What the predictions favor in a nanobody against a DUF4376 domain-containing protein

The target is a DUF4376 domain-containing protein from Gammaproteobacteria.

Target sequence: MTPEMLEAAREARRQGIEAWRTEQEAKPFTFEWNGRIWNAGPDSLGRLSPVVMLAKSVTAQTHMAWSDADNQQVKLSMPELEELAAAMVQAQVDRNDEIYRRQRELKEELNSLKDLNSVRNFIVE

Starting nanobody, numbered sequentially along the chain: QVQLQESGGGLVQAGGSLRLSCAVSGIISSIFYTYWYRQAPGKQRELVAIINSNGVPLYADSAKGRFTISRDNTKNTVYLQMDNLKPEDTAVYYCNAYTSSSSYWGQGTQVTVSS

A model of the two together, with the target as the first chain:
Amino acid sequence: MTPEMLEAAREARRQGIEAWRTEQEAKPFTFEWNGRIWNAGPDSLGRLSPVVMLAKSVTAQTHMAWSDADNQQVKLSMPELEELAAAMVQAQVDRNDEIYRRQRELKEELNSLKDLNSVRNFIVE
Amino acid sequence: QVQLQESGGGLVQAGGSLRLSCAVSGIISSIFYTYWYRQAPGKQRELVAIINSNGVPLYADSAKGRFTISRDNTKNTVYLQMDNLKPEDTAVYYCNAYTSSSSYWGQGTQVTVSS
């Protein structure tokens, strides 16, 4: 075992931790709001954010349908859609904070390993 | 499992009109919102209008009073009627839709407004 082999193995695992974080942040998930379960994640935000962005330009009092996690359409007022969007953003922030804390734990565990076999067998999860 | 195809673009003189179509095929029942975006060369993609499955429209400020979004559920097609076109409306126009798990984009249709 050479110092070069050990450092190459550590770098490979560091790259694995970064890939893992990217995958976790991109995953869909669910959260509770107003007595219902809703879909969240980057695709869900991409779907809802444009609607909320244009909501202030609506001249009539309109209700917009939005699907919950069971695919049931729920009629929401524009203020309710804004509340749902805020809750969805908060859920994403909270989830990303948990992912960040796990990333730190993984990096600390990796840095504590001093031999090649331990580093090569390190599991990112 | 959703496919989107834009059509109806072309060259038109300022003040003219065009009607864009976004034909939606596949598992359509999971789509509640359809979006029109546009992108001019060298610029960021810009939201133009949104319509939900019940036909309720929302418009960006740049589209209000000139553009009308509508849908025909029997043909599974969303339309963007563009009136009083200006050279600033020159762009590739894209339709976009989301399912619970994925987003889908058409390949775009070019609109060119000459002065």

All structures and binding effects described here were computed, and none was measured.

Mutant 1 combined I50W, Y98D and S102K. The binder's I50 (CDR2) had packed against target P50, V51 and L54, its Y98 (CDR3) lay on target D43, G46 and R47, and S102 only grazed D43. It ranked far worse than its parent, the starting design, with no reliable pose. Tryptophan may have been too bulky, or aspartate repelled by D43.

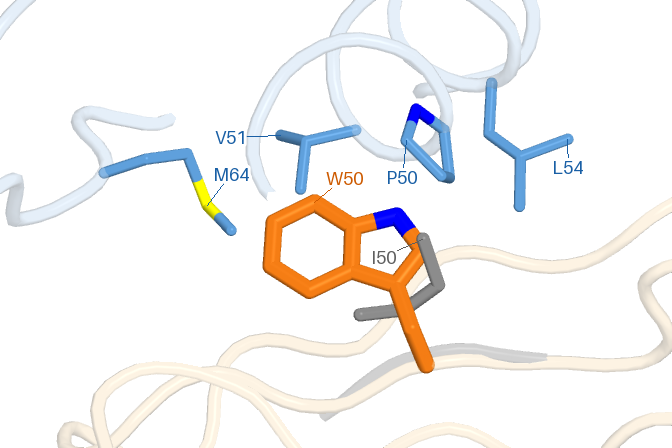
I50W overlaid on the parent's pose near target P50, V51, L54 and M64, with the old side chain gray, the new one orange and target residues blue. Only one of the repeated predictions is pictured each time, with dashes for its possible hydrogen bonds; the text follows the consensus of the predictions, so the two can differ.

Mutant 2 carried F32Y in CDR1 and L58Y in CDR2. F32 had rested on target S67 and Q73, and L58 on target V51, L54 and M64. This pair scored far below the parent and could not be placed confidently. Tyrosine may have fitted poorly on the hydrophobic patch under position 58, though F32Y could have contributed.

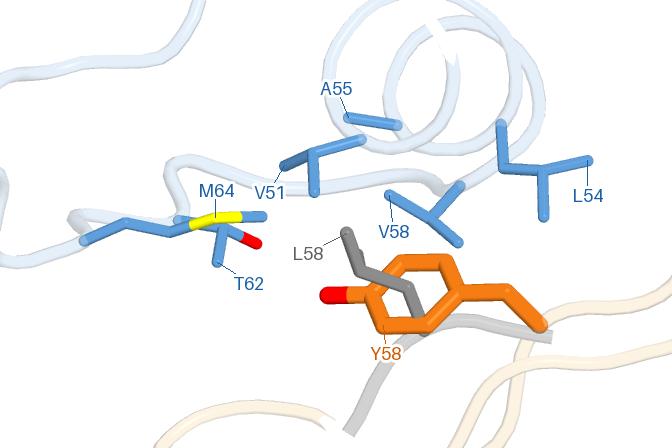
L58Y near target V51, L54, V58 and M64.

Mutant 3 paired Y33F with N52S. Y33 (CDR1) had packed on target V51, M64 and W66 and hydrogen-bonded to the A65 backbone, while N52 (CDR2) brushed M64 and A65. The ranking was essentially unchanged, and the parent stayed. F33 kept the packing without the hydrogen bond, and S52 made no steady contact, suggesting that the tyrosine hydroxyl was dispensable.

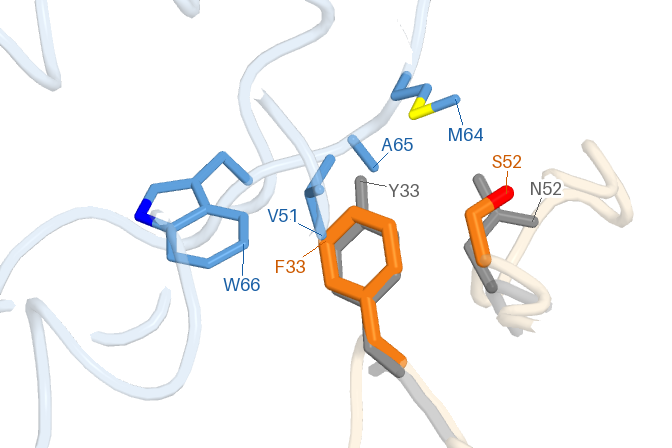
Y33F and N52S near target V51, M64, A65 and W66.

Mutant 4 combined Y33F with S53G and V56A in CDR2. Besides Y33's contacts, S53 had skimmed target Q73 and V56 had leaned on target M64. The modelled interaction got weaker, and the pose was uncertain. Since mutant 3 tolerated Y33F, a looser loop or reduced packing on M64 seemed likelier causes.

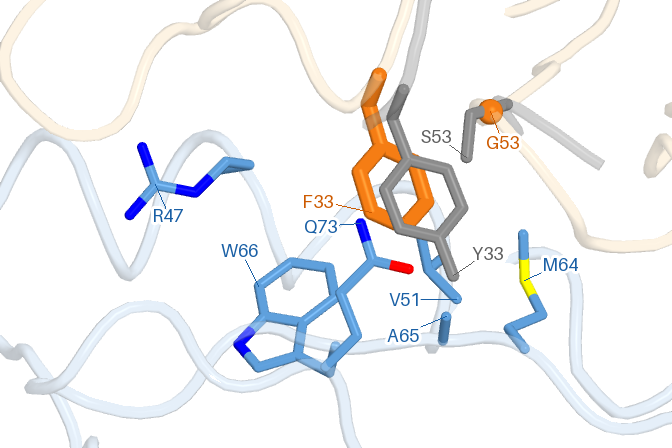
Y33F and S53G near target V51, M64, W66 and Q73.

Mutant 5 introduced Y35T and Y59D. Y35 (CDR1) had packed on target R47 and P50 and hydrogen-bonded to the R47 backbone, whereas Y59 (CDR2) scarcely reached target L54 and S57. It ranked far worse, without a dependable pose. Threonine was probably too short to reach the target helix, although Y59D was not tested alone.

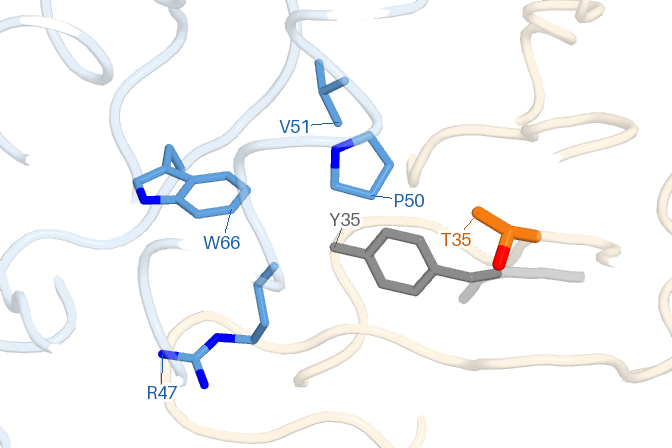
Y35T near target R47, P50, V51 and W66.

Mutant 6 carried F32E and S101R. F32 had lain against target S67 and Q73, and S101 (CDR3) had grazed target D43. This one scored above the parent and replaced it. E32 formed a salt bridge with target R47, packed on W66 and S67, and hydrogen-bonded to the S67 side chain and backbone. R101 remained peripheral, so charge pairing at position 32 was the more plausible, though unproven, explanation.

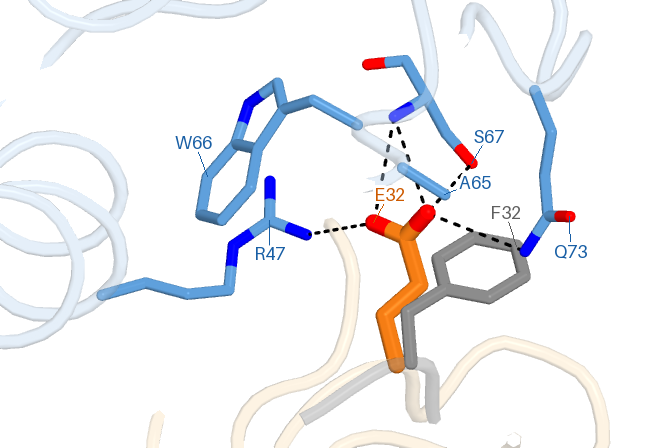
F32E near target R47, W66, S67 and Q73.

Mutant 7 paired Y35L with S100N. Y35 had bonded to the target's R47 backbone and packed on R47, P50 and V51, while S100 (CDR3) lightly touched target N39. The modelled interaction became far weaker, with no trustworthy pose. Leucine lacks tyrosine's reach and hydroxyl, which may have mattered more than the edit at 100.

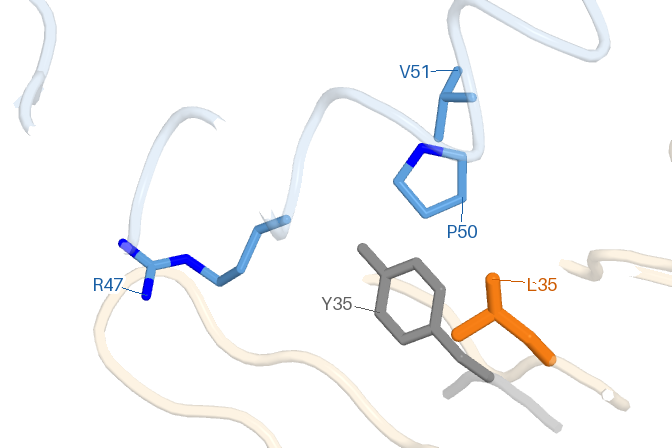
Y35L near target R47, P50 and V51.

Mutant 8 changed neighboring residues with L58P and Y59I. The binder's L58 had covered target V51, L54, A55, V58 and M64, and Y59 brushed target L54 and S57. It ranked far below the parent, and no convincing pose emerged. Proline could have both distorted the binder's strand and uncovered the hydrophobic patch.

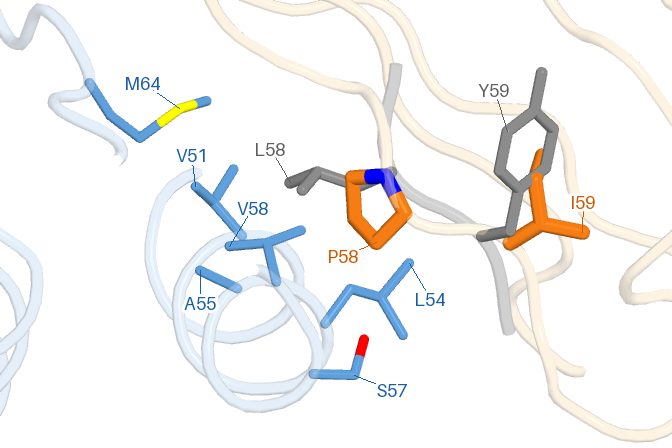
L58P and Y59I overlaid on the parent's pose near target V51, L54, S57 and M64.

Mutant 9 revisited those positions and their target contacts with L58F and Y59V, adding S103E where CDR3 had grazed target D43. The result scored far below the parent and lacked a reliable pose. Leucine's shape may have mattered beyond its hydrophobicity, but losing Y59 or placing an acid near D43 could also have hurt.

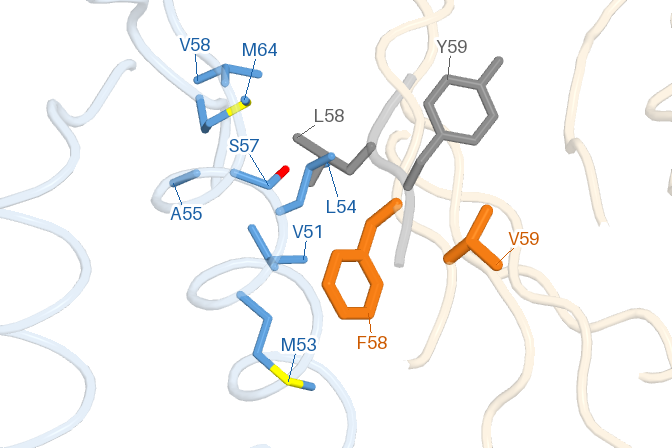
L58F and Y59V near target V51, L54, S57 and M64.

Mutant 10 combined Y98K with the reversion R101S. Y98 had packed on target D43, G46 and R47 and hydrogen-bonded to the G46 backbone, while R101 hardly touched D43. It ranked far worse, and its placement was uncertain. The starting design had docked with S101, so suspicion fell on exchanging a flat ring for a positive charge beside R47.

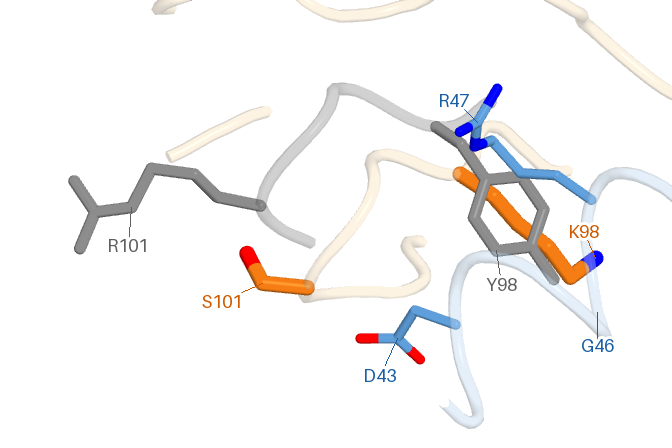
Y98K and R101S near target D43, G46 and R47.

Mutant 11 carried E32I and S103R. E32 had paired with target R47, bonded to S67 and packed on W66, while S103 skimmed target D43. The modelled interaction weakened sharply, leaving no credible pose. Isoleucine could not have kept the salt bridge, but neither could the original phenylalanine, so its branched shape or S103R may have added to the loss.

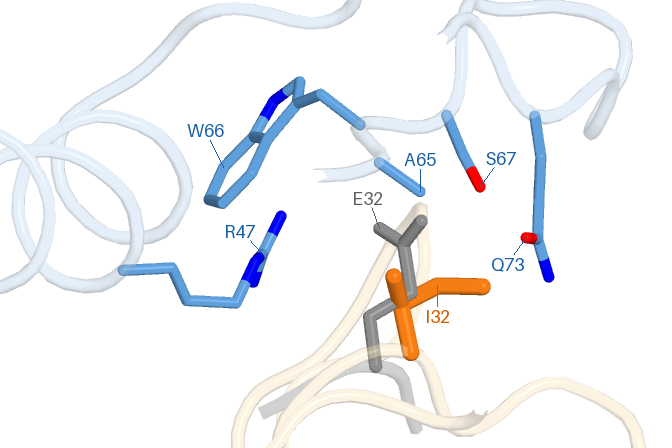
E32I near target R47, W66 and S67.

Mutant 12 brought together Y33Q, S53K and S103P. Y33 had packed on target V51, M64 and W66 and bonded to the A65 backbone, while S53 and S103 had grazed target Q73 and D43, respectively. It ranked far better and became the parent. Q33 kept only the W66 packing, K53 stayed marginal, and P103 settled on D43. The binder's N52 now packed on target M64, and its S100 hydrogen-bonded to target R47 and N71. Proline may have steadied CDR3, or glutamine let the loops reseat, but no edit was isolated.

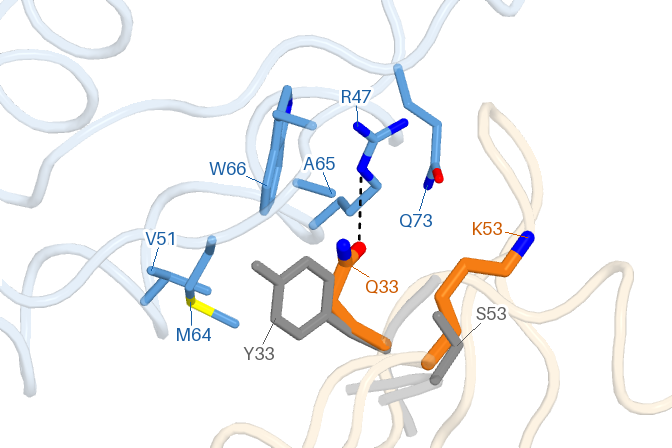
Y33Q and S53K near target R47, M64, W66 and Q73.

Mutant 13 combined Y35Q, R101L and P103I. Y35 had held target R47 and P50, R101 lay on target N39, and P103 on target D43. This set scored below the parent. Q35 retained only P50, while L101 packed on target P28 and N39 and I103 on D43. Q33 picked up the R47 backbone bond but left W66, apparently an inadequate substitute for the tyrosine's contacts.

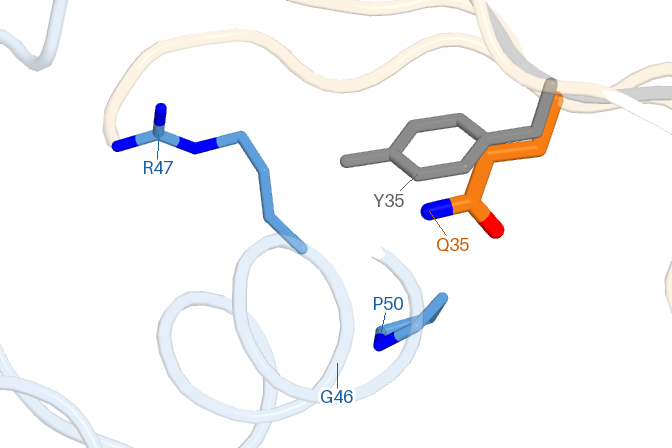
Y35Q near target G46, R47 and P50.

Mutant 14 paired E32F with Y98R. In this parent, E32 had hydrogen-bonded to target S67, and Y98 had rested on target G46 and R47. It ranked far worse and had no well-defined pose. Together the edits removed an acid and added a base near R47, probably an unfavorable combination.

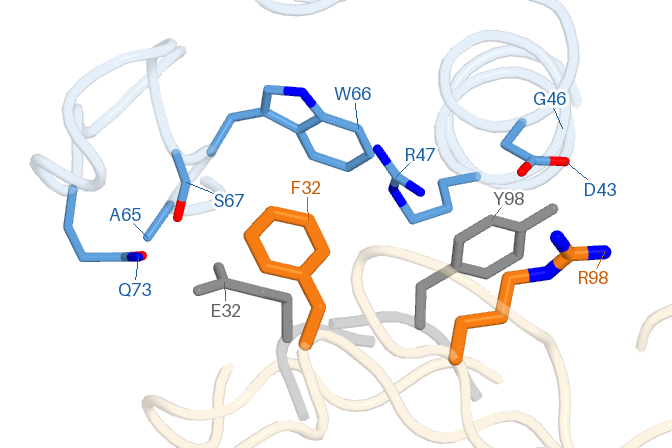
E32F and Y98R near target G46, R47, W66 and S67.

Mutant 15 introduced P57T and R101N. The binder's P57 (CDR2) had just reached target V58, and R101 had packed on target N39. The modelled interaction got stronger, making this the new parent. Both new side chains touched the target only lightly, but the binder's N52 and N54 gained hydrogen bonds to the target backbone at A65 and H63, respectively. Removing proline may have let CDR2 settle against that strand, though the direct contacts did not explain the gain.

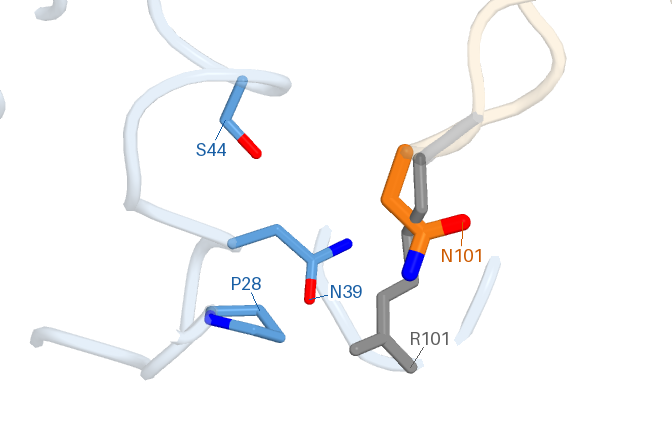
R101N near target P28, N39 and S44.

Mutant 16 carried N54F and T57D. The binder's N54 had bonded to the target's H63 backbone and packed on M64 and A65, while T57 brushed target V58. It ranked worse. F54 kept only A65, D57 had no steady partner, and E32 lost its salt bridge to target R47. Phenylalanine could not replace the amide's hydrogen bond, which may have unsettled the neighboring loop.

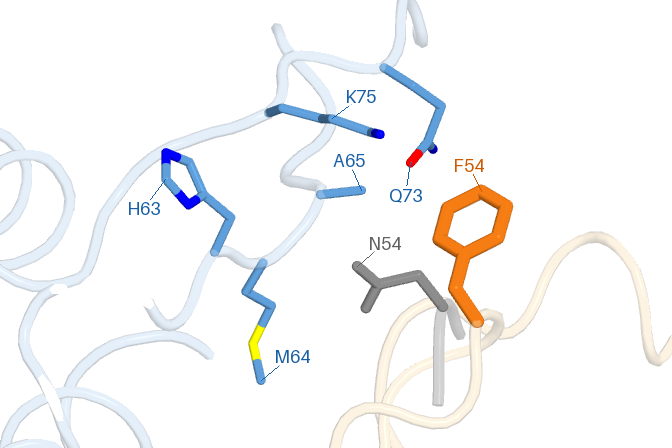
N54F near target H63, M64 and A65.

Mutant 17 combined Y35R, K53L and N101Q. Y35 had bonded to and packed on target R47 and also touched P50, K53 had skimmed target Q73, and N101 target N39 and D43. The mutant scored below the parent. R35 bonded to the target backbone at G46 and R47 and kept P50, but lost the packing on R47, and Q33's bond to R47 vanished. L53 and Q101 stayed peripheral. Hydrogen bonding apparently did not make up for the ring.

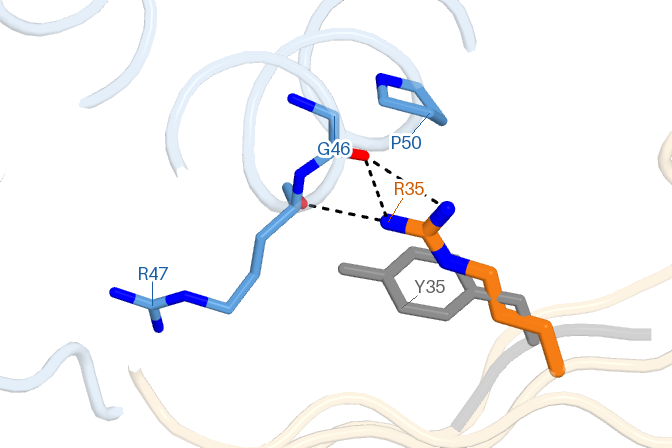
Y35R near target G46, R47 and P50.

Mutant 18 paired N54V with V56L. N54 had engaged target H63, M64 and A65, and V56 had packed on target T62 and M64. The modelled interaction became much weaker. V54 made no steady contact, L56 kept only M64, and E32 again lost its salt bridge. Together with mutant 16, this suggested that asparagine helped anchor CDR2.

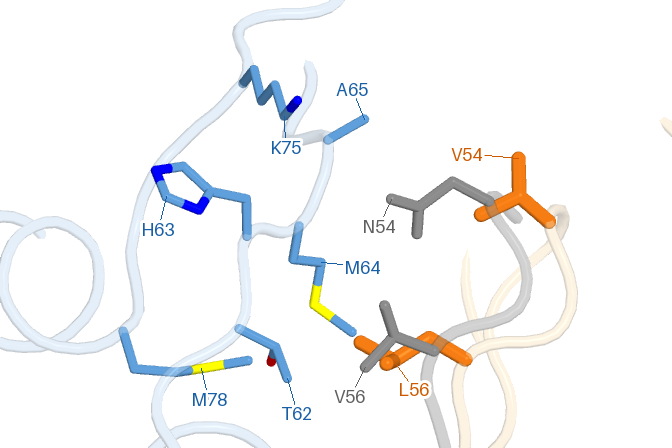
N54V and V56L near target T62, H63, M64 and A65.

Mutant 19 carried K53S, L58G and Y98W. K53 had grazed target Q73, L58 had covered target V51, L54, V58 and M64, and Y98 had packed on target D43, G46 and R47, bonding to the D43 and R47 backbones. It ranked worse, and the pose shifted. S53 and G58 made only glancing contact, and W98 packed on R47 alone. Lost hydrophobic packing and tyrosine hydrogen bonds probably both contributed.

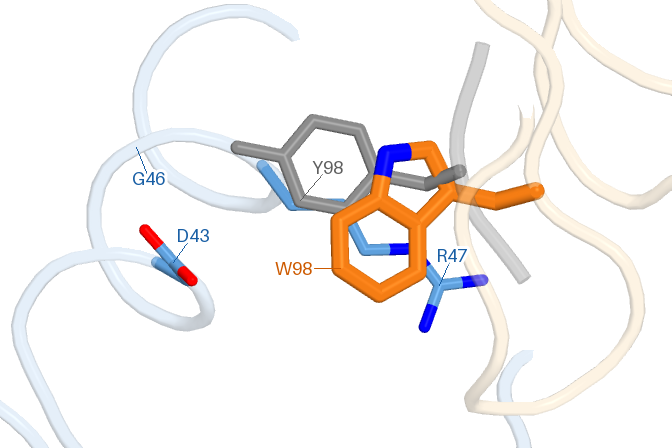
Y98W near target D43, G46 and R47.

The best design overall was mutant 15, which ranked far better than the start and had a confidently predicted interface. It carried F32E, Y33Q, S53K, P57T, S101N and S103P.

Final sequence: QVQLQESGGGLVQAGGSLRLSCAVSGIISSIEQTYWYRQAPGKQRELVAIINKNGVTLYADSAKGRFTISRDNTKNTVYLQMDNLKPEDTAVYYCNAYTSNSPYWGQGTQVTVSS

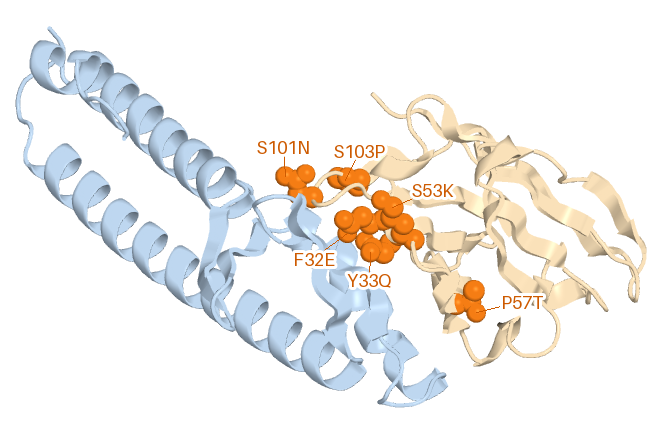
The final complex, with the target pale blue, the binder pale orange and side chains that differ from the start as orange spheres.

The predictions favored a binder that surrounded target R47, with glutamate at 32 for the salt bridge, glutamine at 33 for a hydrogen bond, and tyrosines at 35 and 98 for packing and backbone bonds. In CDR3, S100 bonded to target R47 and N71, and P103 rested on target D43. The target's hydrophobic surface at P50, V51, L54 and M64 suited the binder's medium-sized aliphatic residues L47, I50, V56 and L58, while the target backbone at H63 and A65 suited asparagines at 54 and 52.

The predictions argued against replacing Y35, Y98 or L58, and especially against charges at 98. They also disfavored tryptophan at 50, hydrophobic residues at 54 and giving up E32. Every mutant carried several edits, so these preferences remained inferences.